# Side-chain swaps in a minibinder against an Immunity protein 63 domain

The target was an Immunity protein 63 domain-containing protein from Enterobacteriaceae.

Target sequence: MLTNINDLQKQVDMLVAKIDFPAQSIILHTSPVGDGTPYISFENGKYNYICSERGYEFSRKVTSSIDELLYWIIYDFVHAVAVDYETL

Starting binder: MSTLSLSDFRLFLRAAVDVYNRRQGRPLVIPEFREGDGYVDVTVTDGEHEVSARARVLDSDDEDEEVEVDIRFFRLLMALVAFGRLR

Predicted complex (target, then binder):
């Protein structure tokens, strides 16, 4: 749901800003990006964290816990920052 | 200094540990996460390197306490996660 995603985006933005690592931000997607970037859907009381490429879904994680979803989002952010740090 | 909820702080630490374990293929552990009177002491280590902070607990009536943490802790921890060592 968009309301839940907006609150989640705000929480992610606050945490990312506190770390003060190279200017990175996370845009939470609610529809497929198609390059492996995850998107989020909420169906039947459950959050889905879905990766797809060229229309093919290759990963789906499902939870009823907003805290677990937030962990997956923050994990991916930390990993991306570490990768960028190493490649610069 | 940076101010964040204790729950967000724990979340970041969990993510950092798990990303380090994935990237470096060896454990990063938190041997100390000790709540004292007005502070939380945190130590993160891979056995050769150690990053520590004393996070000051801010006065709050809310259930989700806030802590003040030196921003250098986050920077050192991310460097350790990325490179597997401190410079």
């Amino acid at each position: 749901m968009l309301t839940n995603i907006n609150d989640l985006q705000k929480q992610v933005d606050m945490l990312v800003a506190k770390i003060d690592f190279p200017a990175q931000s996370i845009i939470l997607h609610t529809s497929p990006v198609g390059d492996g970037t995850p998107y989020i859907s909420f169906e039947n009381g459950k959050y889905n964290y879905i990766c797809s490429e060229r229309g093919y879904e290759f990963s789906r994680k499902v939870t009823s816990s907003i805290d677990e979803l937030l962990y997956w989002i923050i994990y991916d952010f930390v990993h991306a920052v570490a990768v960028d740090y190493e490649t610069l | 200094m940076s101010t964040l909820s204790l729950s967000d702080f724990r979340l970041f630490l969990r993510a950092a540990v798990d990303v380090y374990n994935r990237r470096q293929g060896r454990p990063l552990v938190i041997p100390e996460f000790r709540e004292g009177d007005g502070y939380v002491d945190v130590t993160v280590t891979d056995g050769e390197h150690e990053v520590s902070a004393r996070a000051r607990v801010l006065d709050s009536d809310d259930e989700d306490e806030e802590v003040e943490v030196d921003i250098r802790f986050f920077r050192l921890l991310m460097a350790l996660v990325a490179f597997g060592r401190l410079r």

All structures and binding outcomes here were computed, and none was checked by experiment.

## 1. Met78

The first variant put isoleucine in place of Met78, in the binder's second helix. The predicted verdict was an equivalent binder. Methionine had lain against the target's Phe21, Val78, Val81 and Ala82, while the shorter, branched isoleucine reached Phe21 and Tyr85. Either hydrophobic side chain apparently served. The starting design remained the template, the best design so far and the basis of the next variant.

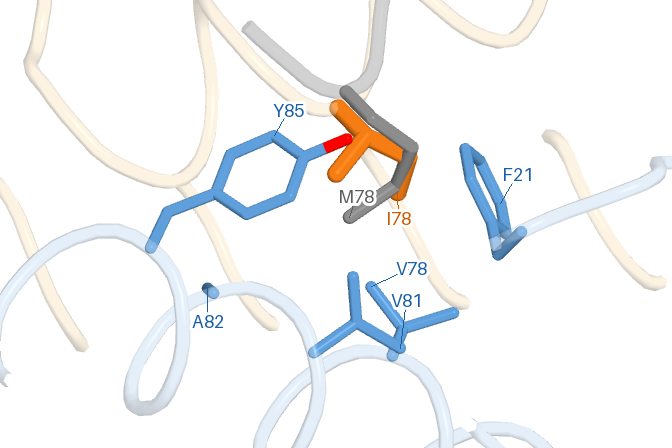
Isoleucine (orange) in place of binder Met78 (gray), with target Phe21, Val78, Val81, Ala82 and Tyr85 (blue). Only one of the repeated predictions is pictured each time, with dashes for its possible hydrogen bonds; the text follows the consensus of the predictions, so the two can differ.

## 2. Ser2, Ala15 and Phe83

Tyrosine in place of Ser2, arginine in place of Ala15 and histidine in place of Phe83 drew a computed call of far worse. The variant could not be placed reliably on the target. In the template, Ser2 hydrogen-bonded to the backbone of target Lys18, Ala15 sat against target Ile74, and Phe83 rested on target Tyr85 and Glu86. A long, charged arginine may have been hard to fit beside Ile74, but no swap was tested alone.

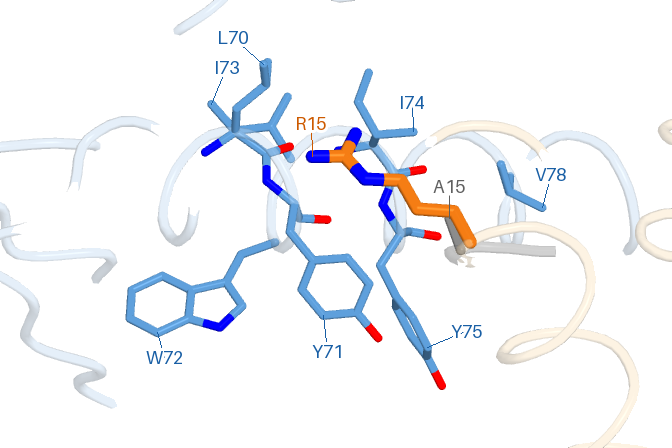
Arginine in place of binder Ala15, overlaid on the template's pose, near target Tyr71, Ile74 and Val78.

## 3. Leu4, Ile71 and Phe83

With phenylalanine in place of Leu4, threonine in place of Ile71 and histidine in place of Phe83, the variant was predicted to bind about as before. On the first strand, Phe4 added target Leu15 to leucine's contact with Lys18. On the second helix, Thr71 left target Asp20, and His83 kept target Tyr85 but lost Glu86. Gains and losses may have cancelled, and the template stayed.

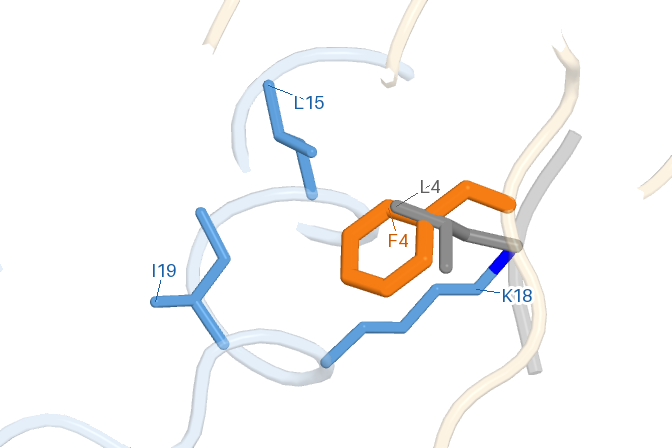
Phenylalanine in place of binder Leu4, beside target Leu15, Lys18 and Ile19.

## 4. Arg22

The binder bearing alanine in place of Arg22 was expected to stick about as well as the template. This first-helix arginine had only grazed target Tyr75 and His79, and alanine still grazed Tyr75. The long side chain seemed to contribute little. Elsewhere, binder Asp8 lost its hydrogen bond to target Gln11 without evident cost.

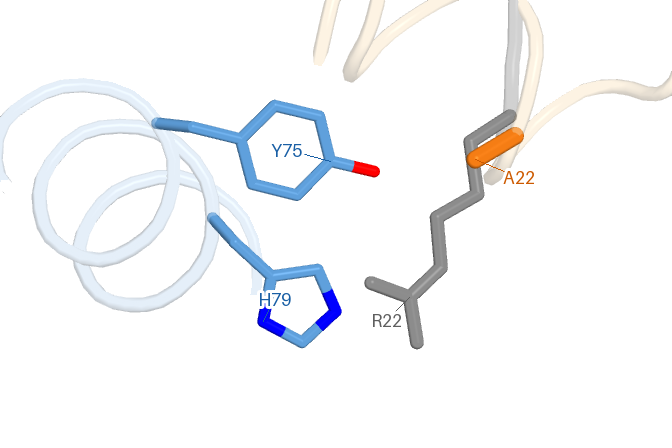
Alanine in place of binder Arg22, near target Tyr75 and His79.

## 5. Arg22

Next came isoleucine in place of Arg22, and the predicted verdict was an equivalent binder. Like alanine, isoleucine merely brushed target Tyr75, suggesting that a hydrophobic group found little to cover here. Arginine was retained.

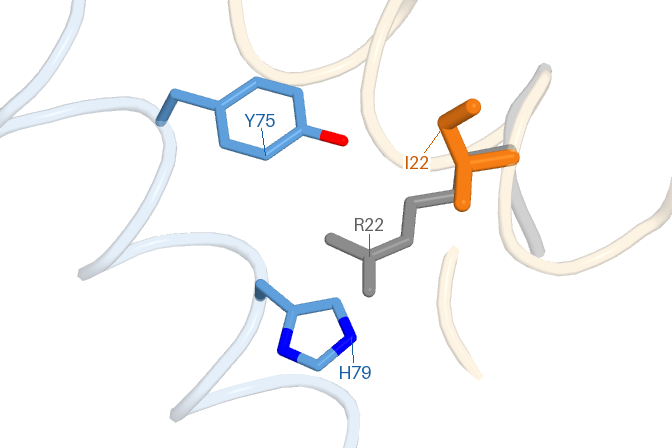
Isoleucine in place of binder Arg22, near target Tyr75 and His79.

## 6. Ile71, Arg75 and Val81

For lysine in place of Ile71, alanine in place of Arg75 and glutamine in place of Val81, the computed call was worse. Lys71 kept isoleucine's contact with target Asp20 and took over the salt bridge that Arg75 had made to it. Ala75 had no lasting partner, and Gln81, like the valine, only skimmed the target.

Binder Ala82 also lost target Ala82, binder Phe83 lost target Tyr85, and the hydrogen bond to target Gln11 disappeared. The end of the second helix may have loosened, though no single swap could be blamed.

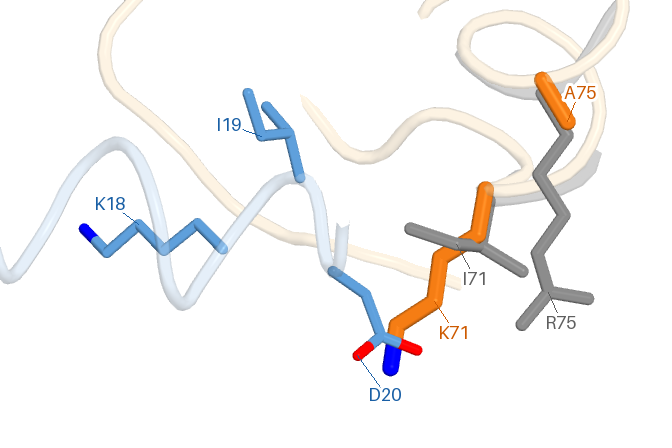
Lysine and alanine in place of binder Ile71 and Arg75, near target Lys18, Ile19 and Asp20.

## 7. Asp18, Arg22 and Ile71

All told, asparagine in place of Asp18, glutamate in place of Arg22 and methionine in place of Ile71 left predicted binding about the same. Asn18 preserved the hydrogen bond to target Tyr71 and the contact with Tyr75, so neither appeared to need a charge. Glu22 gained a hydrogen bond to target Tyr75. Against that, Met71 left target Asp20, and both the Asp20 salt bridge and the bond to target Gln11 were lost. The template was unchanged.

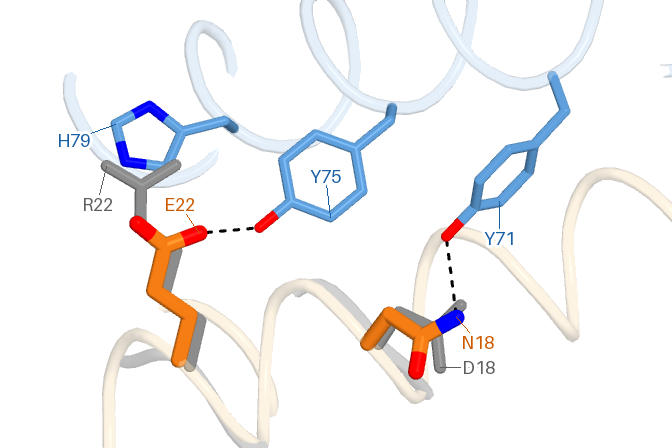
Asparagine and glutamate in place of binder Asp18 and Arg22, with target Tyr71, Tyr75 and His79.

## 8. Phe12, Ala15 and Arg22

The binder bearing isoleucine in place of Phe12, leucine in place of Ala15 and histidine in place of Arg22 was predicted to stick far worse than the template. No dependable binding arrangement emerged. Phe12 had covered target Ile19 and Val78, and Ala15 had sat close to Ile74. Since position 22 had tolerated other swaps, the lost ring or the added bulk at position 15 seemed the likelier cause.

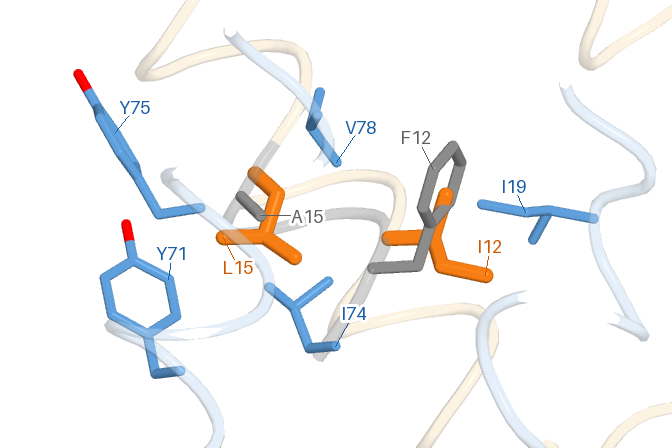
Leucine and isoleucine in place of binder Ala15 and Phe12, near target Ile19, Ile74 and Val78.

## 9. Arg75

With glutamine in place of Arg75, the predicted verdict was an equivalent binder. The salt bridge to target Asp20 vanished, and glutamine found no regular partner. Water competes well for charged groups, which may explain why this bridge was worth so little. Its loss from position 75 was probably not enough to explain variant 6.

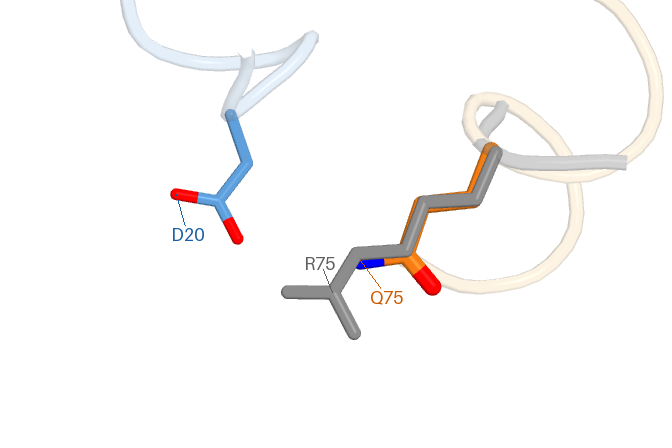
Glutamine in place of binder Arg75, near target Asp20.

## 10. Asp8, Phe74 and Ala79

Glutamate in place of Asp8, tryptophan in place of Phe74 and valine in place of Ala79 drew a computed call of better. Where aspartate had hydrogen-bonded to target Gln11, the longer Glu8 lay against target Leu15 and Lys18 and formed a salt bridge with the lysine. Trp74 kept target Ile19 and extended its larger ring system to Phe21. Val79 settled on target Tyr85, which alanine had hardly reached.

Nearby, binder Phe12 traded target Val78 for Leu15 and Ile74, and binder Ala15 gained Val78, while binder Thr3 lost a backbone hydrogen bond and Leu11 lost target Leu70. Broader hydrophobic coverage plausibly helped, but the credit could not be divided. This variant became the template.

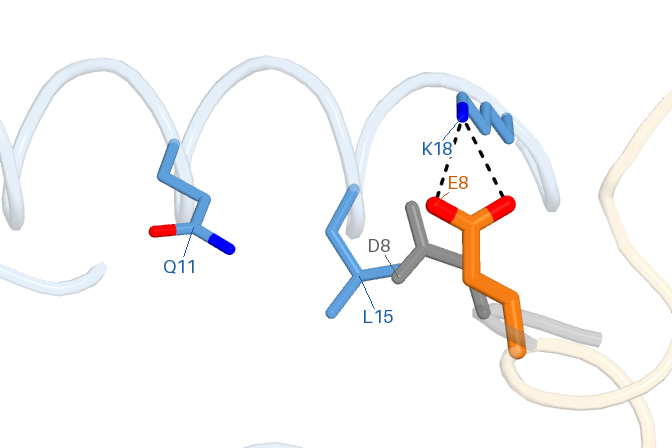
Glutamate in place of binder Asp8, with target Gln11, Leu15 and Lys18.

## 11. Leu4, Leu11 and Asp18

With alanine in place of Leu4, lysine in place of Leu11 and glutamate in place of Asp18, the variant was predicted to bind far more weakly. Its position on the target was left uncertain. Leu4 had contacted target Lys18, Leu11 had nestled against target Tyr71 and Ile74, and Asp18 had hydrogen-bonded to Tyr71. Burying a lysine on that hydrophobic surface would be costly, although the other swaps may have contributed.

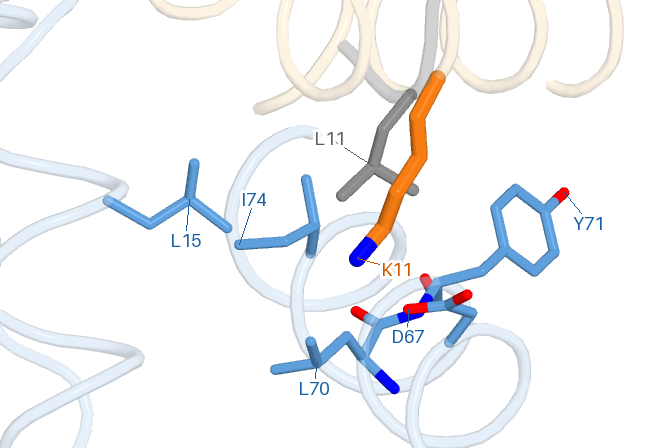
Lysine in place of binder Leu11, overlaid on the template's pose, near target Leu70, Tyr71 and Ile74.

## 12. Leu4

The binder bearing methionine in place of Leu4 was expected to stick as well as the template. Both side chains lay along target Lys18, whose hydrocarbon stem can pair with nonpolar groups. This conservative swap was not carried forward.

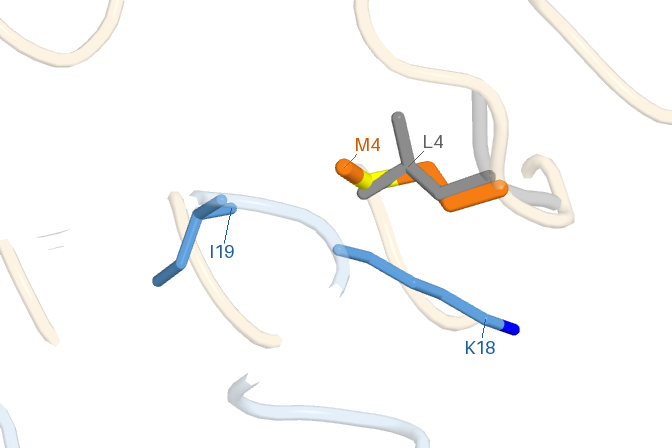
Methionine in place of binder Leu4, beside target Lys18 and Ile19.

## 13. Ala15

For tyrosine in place of Ala15, the predicted verdict was a severely impaired binder, with no trustworthy fit to the target. Alanine's methyl group had been tucked against target Ile74 and Val78, where a ring probably had no room. This lone swap supported the idea that crowding at position 15 had also hurt variants 2 and 8.

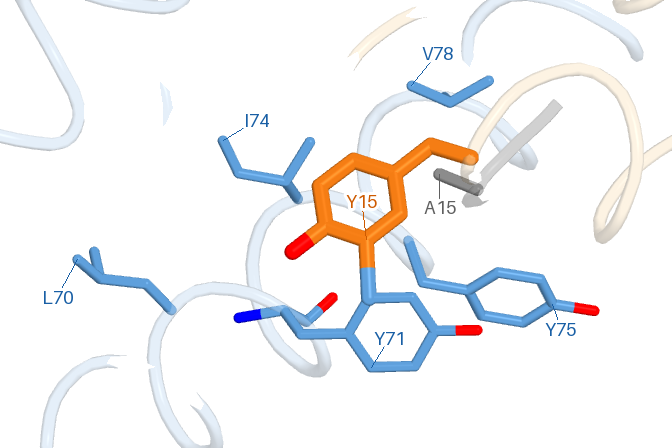
Tyrosine in place of binder Ala15, near target Tyr71, Ile74, Tyr75 and Val78.

## 14. Val79

Alanine in place of Val79 restored the starting residue, and the computed call was no real difference. Contact with target Tyr85 dwindled to a light touch, so valine was unlikely to have driven the gain in variant 10. The template kept it nonetheless.

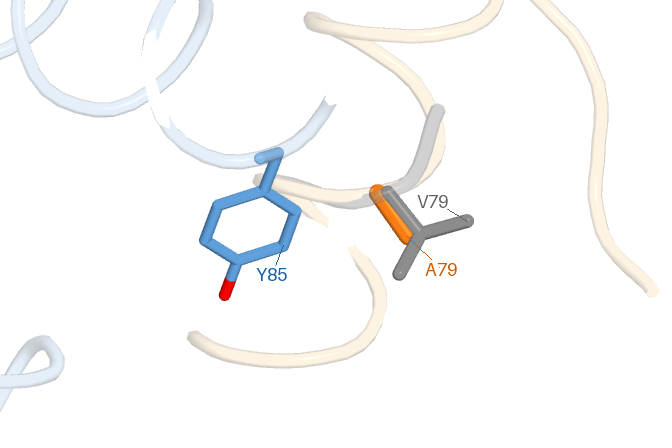
Alanine in place of binder Val79, beside target Tyr85.

## 15. Ala16

All told, the variant with phenylalanine in place of Ala16 was predicted to bind far more strongly. This first-helix alanine had scarcely reached target Val78. The ring pressed against both Val78 and Ile19, while binder Ala15 gave up its contact with Val78. Phenylalanine apparently filled a hydrophobic gap between two target helices. Adjacent alanines had thus responded to aromatic bulk in opposite ways, presumably because successive helical residues point in different directions. This variant became the template.

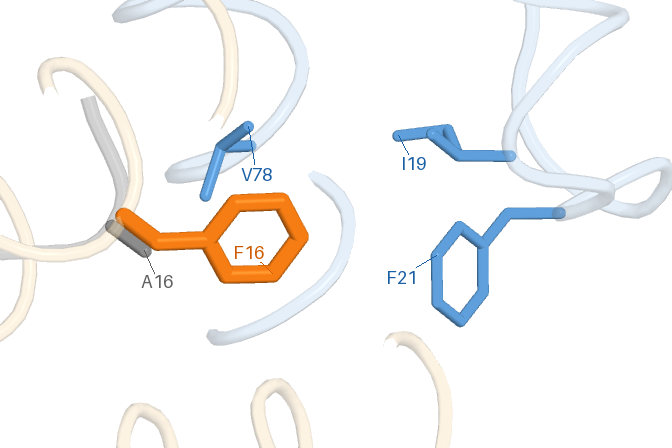
Phenylalanine in place of binder Ala16, with target Ile19, Phe21 and Val78.

## 16. Glu8

The binder bearing serine in place of Glu8 was expected to stick about as well as the template. Serine lost the salt bridge to target Lys18 and only brushed Leu15, while binder Leu4 closed in on Lys18. Another salt bridge thus seemed dispensable, and the template stayed. Together with variant 14, this pointed to Trp74 as the main help in variant 10, though it was never tested alone.

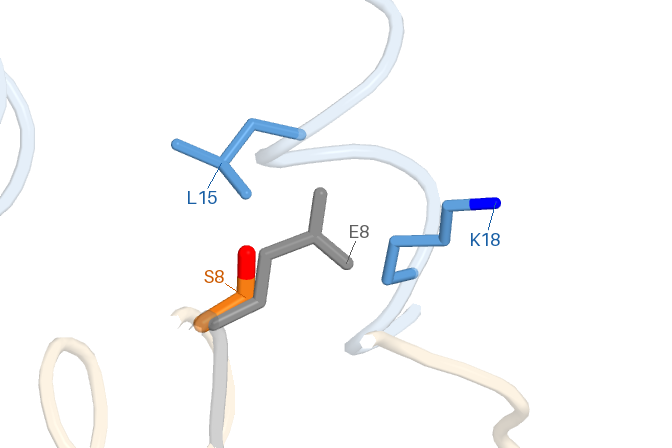
Serine in place of binder Glu8, near target Leu15 and Lys18.

## 17. Leu4

With arginine in place of Leu4, the predicted verdict was a greatly impaired binder. Leucine had only grazed target Lys18 in this template, and arginine held no lasting contact. Binder Glu8 stopped packing against Lys18, while Leu11 gained target Ile74. These small shifts did not explain so large a drop. Repulsion between the arginine and Lys18 was one possibility, consistent with the earlier tolerance of methionine and phenylalanine.

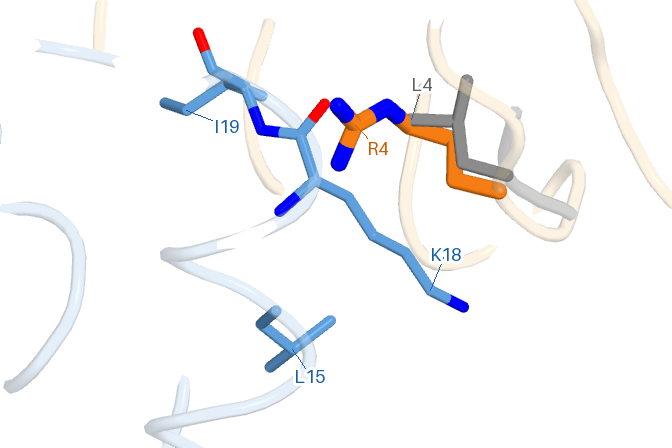
Arginine in place of binder Leu4, near target Leu15, Lys18 and Ile19.

## 18. Arg75

Lysine in place of Arg75 drew a computed call of no difference. Lysine kept the salt bridge to target Asp20, hydrogen-bonded to its backbone, and lay against Asp20 and Phe21. As with glutamine, changing the contacts here seemed to matter little, and arginine stayed.

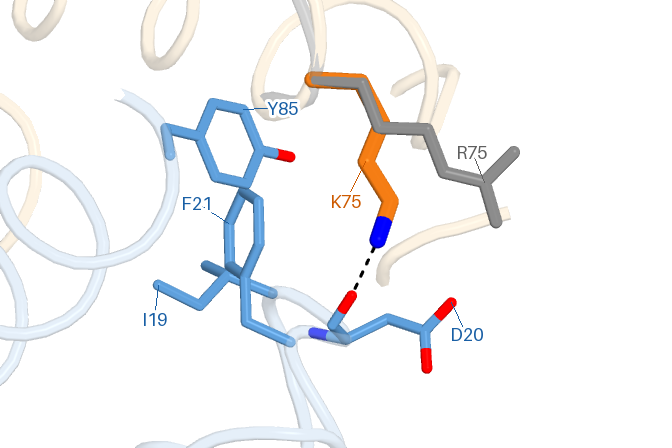
Lysine in place of binder Arg75, with target Ile19, Asp20, Phe21 and Tyr85.

## 19. Leu4, Ala15 and Phe16

With phenylalanine in place of Leu4, methionine in place of Ala15 and tyrosine in place of Phe16, the variant was predicted to bind far more weakly. Phe4 lay against target Lys18 and Ile19, Met15 added target Tyr71 to Ile74, and Tyr16 kept target Ile19 and Val78. Binder Thr3 regained its backbone hydrogen bond, but Arg14 lost a salt bridge to target Glu68 and Trp74 lost target Phe21. Methionine may have wedged the helices apart, or tyrosine's hydroxyl may have suited the hydrophobic site poorly. The variant could not separate these causes.

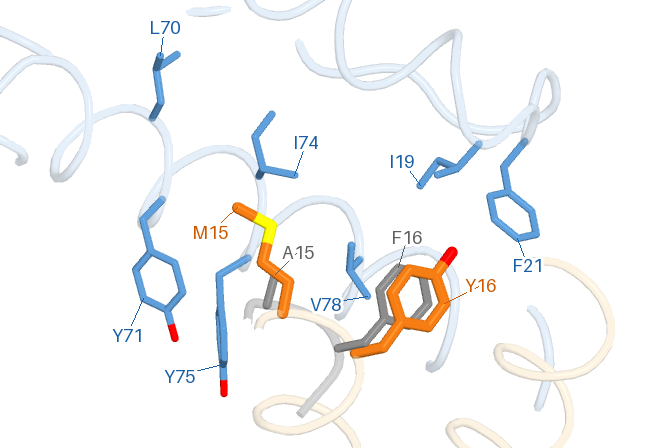
Methionine and tyrosine in place of binder Ala15 and Phe16, near target Ile19, Tyr71, Ile74 and Val78.

## The final design

The best design was variant 15, which carried Glu8, Phe16, Trp74 and Val79. Its interface was modelled with confidence, and its predicted binding was far better than that of the starting binder.

Final binder: MSTLSLSEFRLFLRAFVDVYNRRQGRPLVIPEFREGDGYVDVTVTDGEHEVSARARVLDSDDEDEEVEVDIRFWRLLMVLVAFGRLR

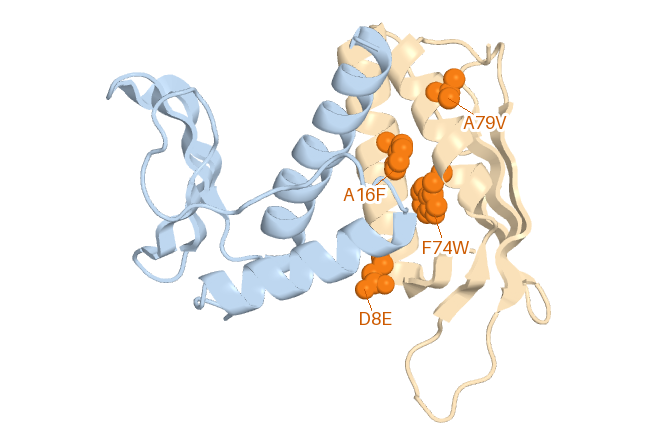
The final complex, with the target pale blue, the binder pale orange and the side chains changed from the start as orange spheres.

## What this target wants

The predictions favored hydrophobic coverage of the target's Leu15, Ile19, Phe21, Tyr71, Ile74 and Val78. On the binder, the clearest evidence was for phenylalanine at position 16 and a small residue at 15, where every larger side chain belonged to a much poorer variant. Tryptophan at 74, phenylalanine at 12 and leucine at 11 were also favored, though only through combined swaps. Binder Asp18, Val19, Arg23, Met78, Ala82 and Phe83 extended the modelled interface along the target helix running from Tyr71 to Glu86.

Binder positions 8, 22, 75 and 79 were forgiving, position 78 accepted isoleucine, and the salt bridges from 8 and 75 added little predicted strength. The predictions argued against bulk at position 15, against arginine at position 4, where leucine or methionine served, and more tentatively against a charge at position 11.